# Reviewing a nanobody against a DUF4878 protein

The target was a DUF4878 domain-containing protein from an Actinomycetes bacterium. Its binding site spanned helices, strands and the C-terminal tail, mixing hydrophobic patches with exposed arginines.

Target sequence: MRRLTAILATVTVALSGCGRSAEDEVASTMHGYLDAFVSGDGAKACSLMASATRRAFVARIRSTMGTSDCGIALDRIHNQAGPRVLAALRKVKVTDVKIQGDHATAVLATAARSTFTDLQKEHGHWRIAAAPGAQ

Starting nanobody: QVQLVETGGGSVQAGDSLTLSCAASERLSSLIALGWYRQVPGKEREPVAALFGNDSNANYADSVEGRFTISRDNAKNTMYLRMSSLKPEDTAVYYCAAIRFEDFLFLKDYWGQGTQVTVSS

All structures and binding effects here were computed rather than measured. Residues are numbered sequentially along each chain, without an antibody numbering scheme. Every swap was made in the binder, on the running best.

## CDR3 and CDR1 at the target's strands and helices

The first mutant, D103Q, replaced a CDR3 aspartate that had no lasting contact with the target. It was a predicted improvement on the starting design and became the running best. Q103 lay against target R113, and the pose shifted: binder R100 moved away from that like charge, while binder F104 left target F37 for V92, L108 and A109. The gain may have come as much from this rearrangement as from the glutamine itself.

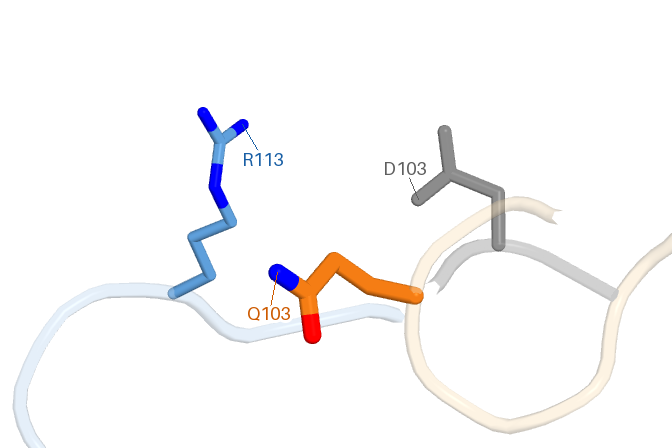
D103Q beside target R113, with the old side chain gray, the new one orange and target residues blue. In every panel, a dashed line is a polar contact in that particular model; the description keeps to bonds found in a majority of the models.

Next came I32L in CDR1, where isoleucine only grazed target I77 and Q80. This swap tended to improve modelled binding and was kept. Leucine settled against both residues, probably because branching farther from the backbone suited the gap.

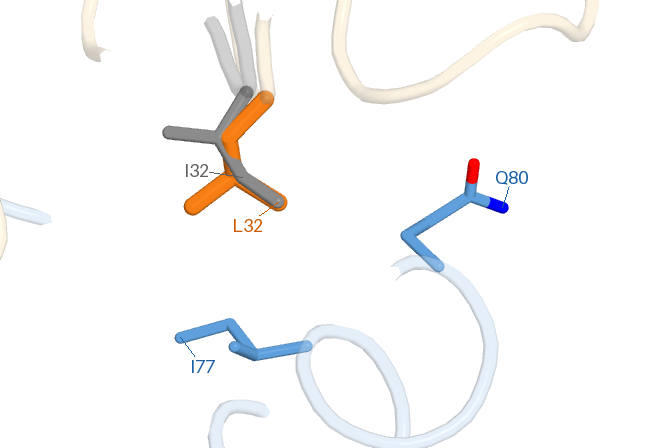
I32L with target I77 and Q80.

## Around target T64, the strands and R60

N59D changed a CDR2 asparagine that hydrogen-bonded to the backbone of target T64. With it introduced, predicted binding weakened sharply, and it was dropped. Aspartate merely brushed target T64, M65 and G66. The amide had probably donated to a backbone carbonyl, which a carboxylate cannot do.

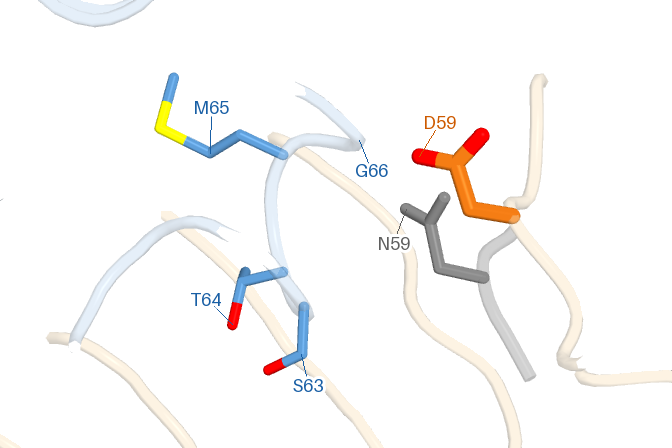
N59D with target S63, T64, M65 and G66.

F106L shrank a CDR3 side chain that rested on target T115 and A131. Here the swap kept computed binding about steady and was not adopted. Leucine made no consistent contact, suggesting that the phenylalanine had contributed little.

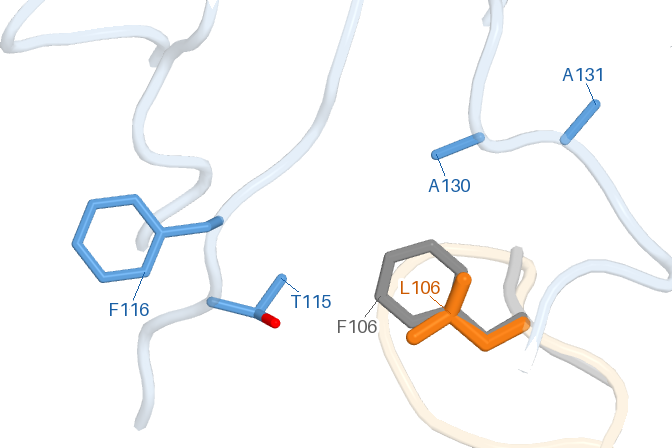
F106L with target T115, F116, A130 and A131.

D109G removed the CDR3 aspartate that formed a salt bridge with target R60. The mutant showed far poorer predicted binding and was discarded. Glycine hardly reached target R60 or A134, and the pose shifted, pulling binder F104 off target V92 and L108. The charge pair probably held the loop in register, although glycine's flexibility may also have hurt.

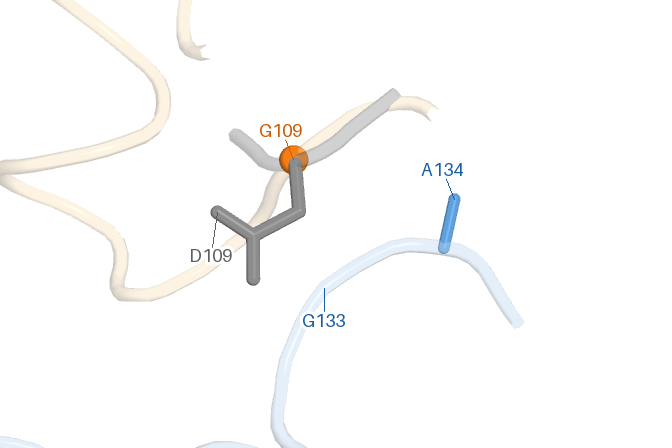
D109G near target G133 and A134, with the old binder laid onto the new pose.

## The hydrophobic patches and target Q80

One mutant combined N54K and L105I. Binder N54 made a backbone hydrogen bond to target Q80, and L105 nestled among target Y33, L34, F37 and L89. Carrying both swaps, the binder was expected to attach about as firmly, so neither was kept. K54 retained the bond, which needed no particular side chain, and I105 held the same patch apart from L34. New contacts with the target's tail brought no net gain.

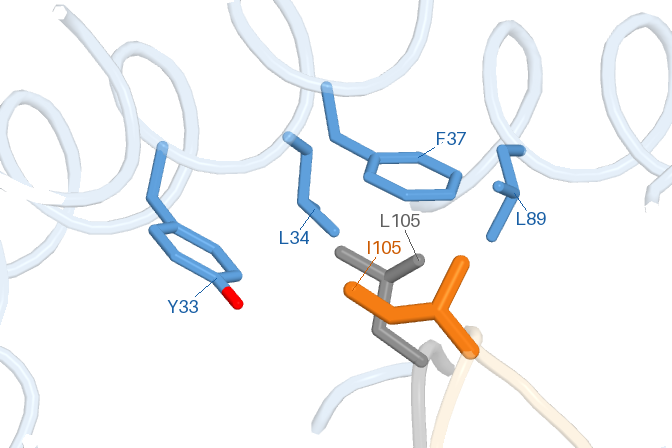
L105I with target Y33, L34, F37 and L89.

F104M replaced the CDR3 ring lodged among target V92, L108, A109, T110, R113, S114 and T115. This was a predicted regression from the running best and was set aside. Methionine lost R113 and S114, and binder L105 slipped off target L34. A broad, rigid ring probably filled this pocket better than a flexible chain.

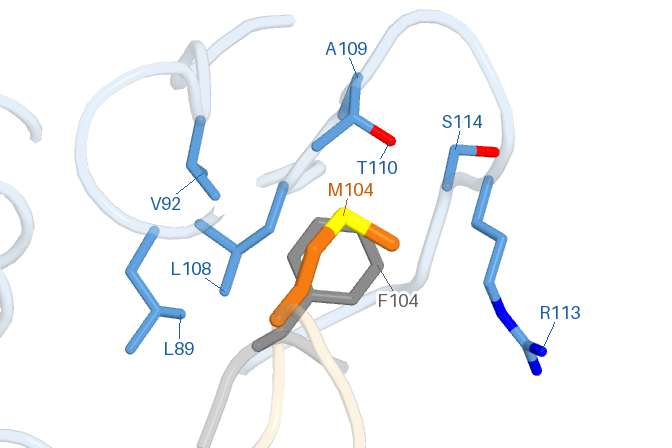
F104M with target L89, V92, L108, A109, T110, R113 and S114.

G53S added a side chain to a CDR2 glycine that lightly touched target Q80. It made modelled binding much worse and was rejected. Serine found no stable partner, and binder F52 lost target I77, although binder N54 gained a hydrogen bond to Q80. The contacts only partly explained so large a drop; the loop may have needed a backbone shape that favors glycine.

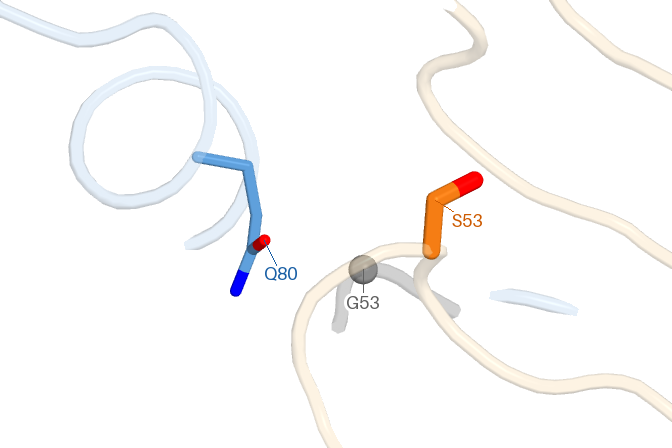
G53S beside target Q80.

## CDR3 between target R60, R113 and the tail

L107N altered a leucine that made a backbone hydrogen bond to target R60. Once it was introduced, predicted binding weakened greatly, and the running best stood. Asparagine also hydrogen-bonded to R60, but the pose shifted, with binder F104 leaving target V92 and L108, and binder L32 leaving Q80. Leucine's hydrophobic bulk may have helped seat CDR3.

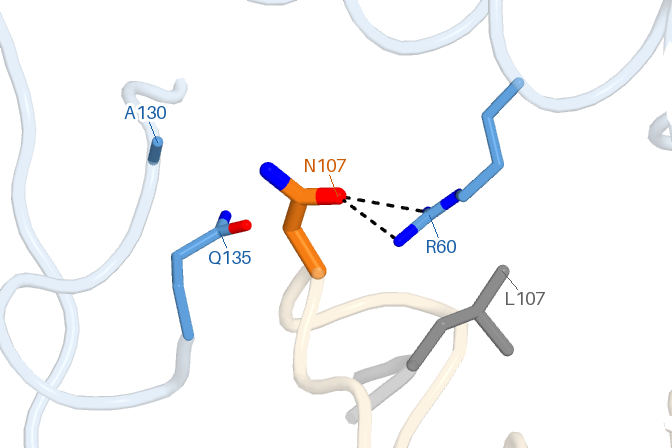
L107N with target R60, A130 and Q135, the old binder laid onto the new pose.

Q103E and L105G came together. Binder Q103 lay against target R113, while L105 occupied the patch of target Y33, L34, F37 and L89. Here the pair raised computed binding, and both were carried forward. E103 added a salt bridge to R113, G105 kept only a faint touch on L89, and binder F106 reached target L108. The salt bridge or a freer loop could have outweighed the lost hydrophobic contacts, but neither swap was tested alone.

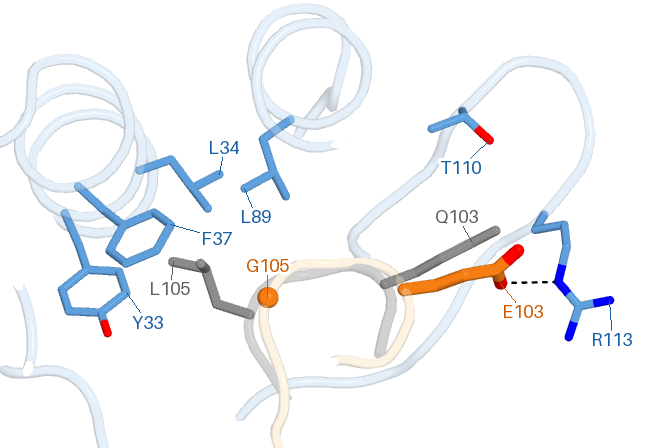
Q103E and L105G with target Y33, L34, F37, L89, T110 and R113.

F106Y added a hydroxyl to the ring now touching target L108 and A131. The mutant showed better predicted binding and became the running best. Tyrosine hydrogen-bonded to target T117 and the backbone of A130, and its contacts spread to P132 and Q135. Binder L107 also met target A134 and formed a backbone bond with Q135. The polar tip probably fixed a loosely held ring and helped organize the tail against CDR3.

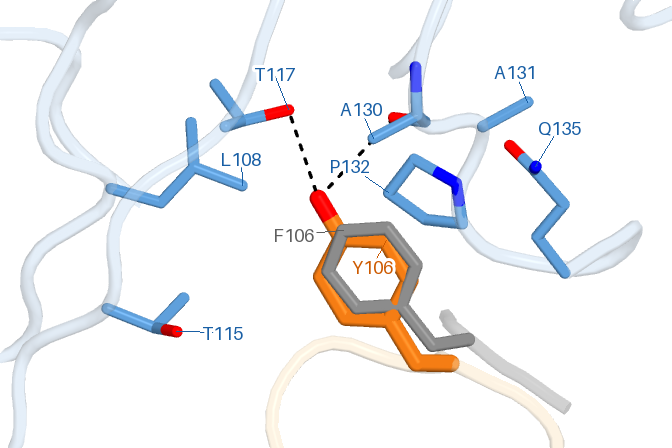
F106Y with target L108, T115, T117, A130, A131, P132 and Q135.

## CDR2 and CDR1 along the helices

A50Y enlarged a CDR2 alanine that sat against target T64. Carrying it, the binder was predicted to attach with about equal firmness, and alanine stayed. Tyrosine still touched only T64, so its extra bulk apparently found nothing useful.

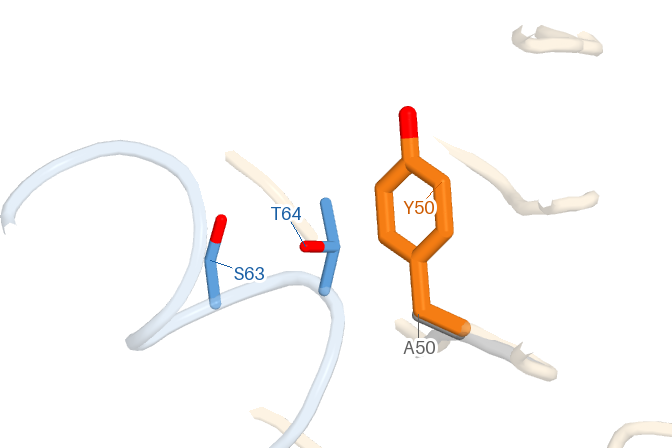
A50Y with target S63 and T64.

A33T and A50Q were then paired; binder A33 in CDR1 skimmed target T64, and A50 rested on it. The mutant was a computed regression from the running best, and both swaps were dropped. Binder T33 pressed against T64 and Q50 against S63 and T64, but binder G105 and L107 lost their backbone bonds to target G133 and Q135. Added contact at the helix may have displaced CDR3, though neither swap could be blamed individually.

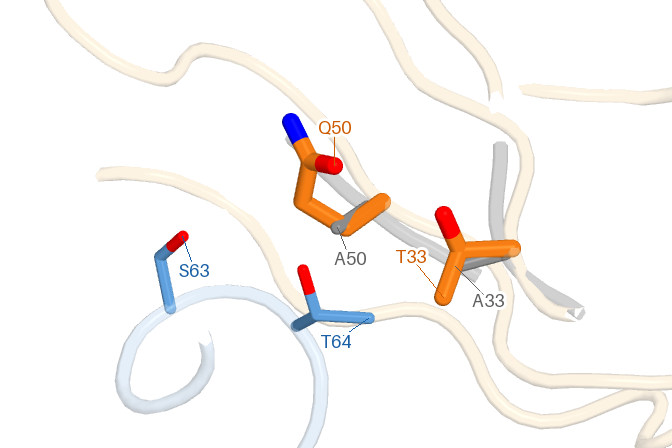
A33T and A50Q with target S63 and T64.

F52P removed the CDR2 ring that bridged target M65, R76, I77 and Q80. It worsened modelled binding severely and was not kept. Proline only grazed target T64 and Q80, and hydrogen bonds from binder N59, G105 and Y106 were lost. The ring was probably a central anchor, and proline may also have distorted the strand.

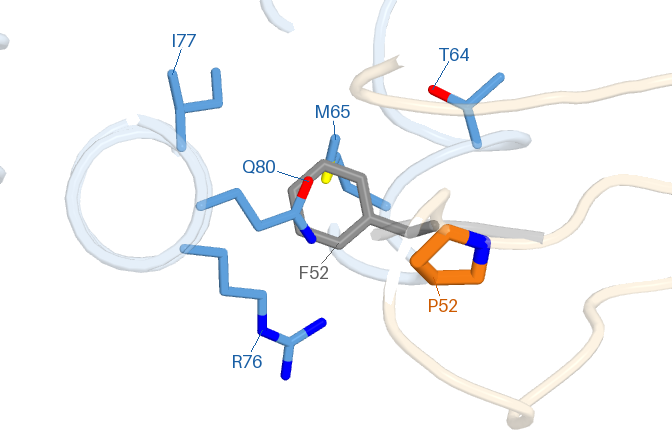
F52P with target T64, M65, R76, I77 and Q80.

## CDR3 against the tail

Y106W replaced the tyrosine that hydrogen-bonded to target T117 and A130 and lay along the tail. With it introduced, predicted binding stayed about the same, so tyrosine remained. Tryptophan kept the tail contacts and hydrogen-bonded to target T115 instead. Either aromatic donor seemed able to serve.

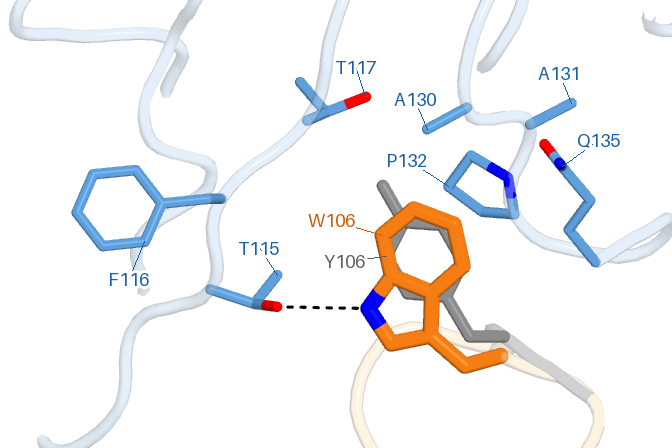
Y106W with target T115, F116, T117, A130, A131, P132 and Q135.

G105N changed a glycine whose backbone bonded to that of target G133. Here the swap lowered computed binding and was discarded. Asparagine hydrogen-bonded to target Y33 and touched F37 and L89, but binder Y106 lost target L108, P132 and its bond to A130. Reaching that patch apparently pulled the loop away from better contacts.

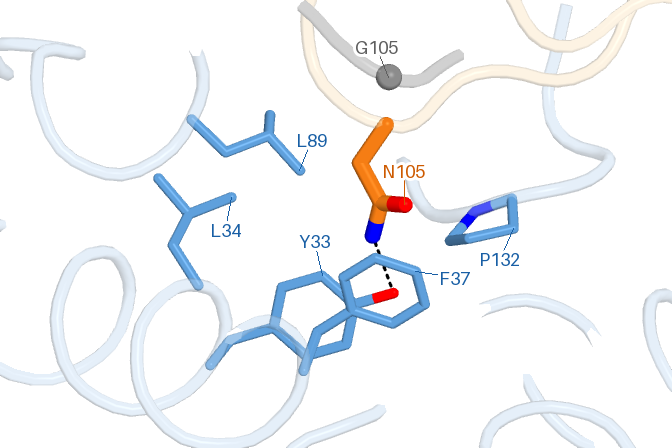
G105N with target Y33, L34, F37, L89 and P132.

## The resulting design

The best design carried I32L, D103E (by way of glutamine), L105G and F106Y. Its predicted binding was far better than that of the start, with a confidently modelled interface.

Final nanobody: QVQLVETGGGSVQAGDSLTLSCAASERLSSLLALGWYRQVPGKEREPVAALFGNDSNANYADSVEGRFTISRDNAKNTMYLRMSSLKPEDTAVYYCAAIRFEEFGYLKDYWGQGTQVTVSS

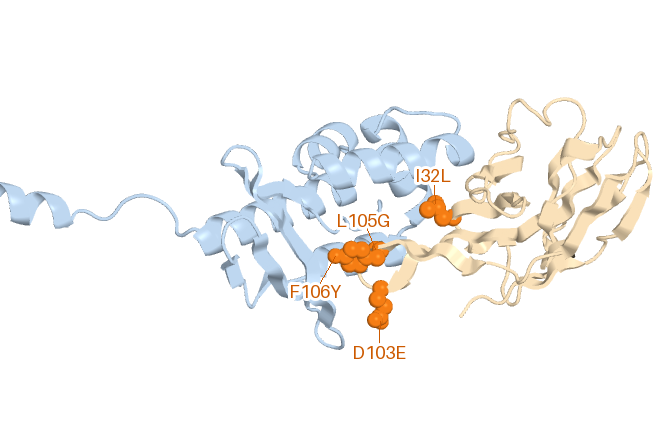
The final complex, with the target pale blue, the binder pale orange and side chains that differ from the start as orange spheres.

## What this target wanted

The predictions favored two aromatic anchors on the binder: F52 against the helices at target M65 and I77, and F104 in the pocket around target V92 and L108. They also favored leucine at binder 32, an aromatic hydrogen-bond donor at 106, leucine at 107 and an amide at 59 for the target's T64 backbone.

Acidic side chains suited the target's arginines. Binder D109 paired with R60 and appeared essential in the models. Binder E103 paired with R113, though its benefit was seen only together with G105, and binder D55 paired with R76 in the final model but was never varied.

The predictions argued against an acid at binder 59, serine for G53, asparagine at 105 or 107, and removal of either anchor ring or D109. Extra bulk near target T64 brought no benefit, and new local contacts were a poor trade whenever they loosened CDR3's hold on the target's strands and tail.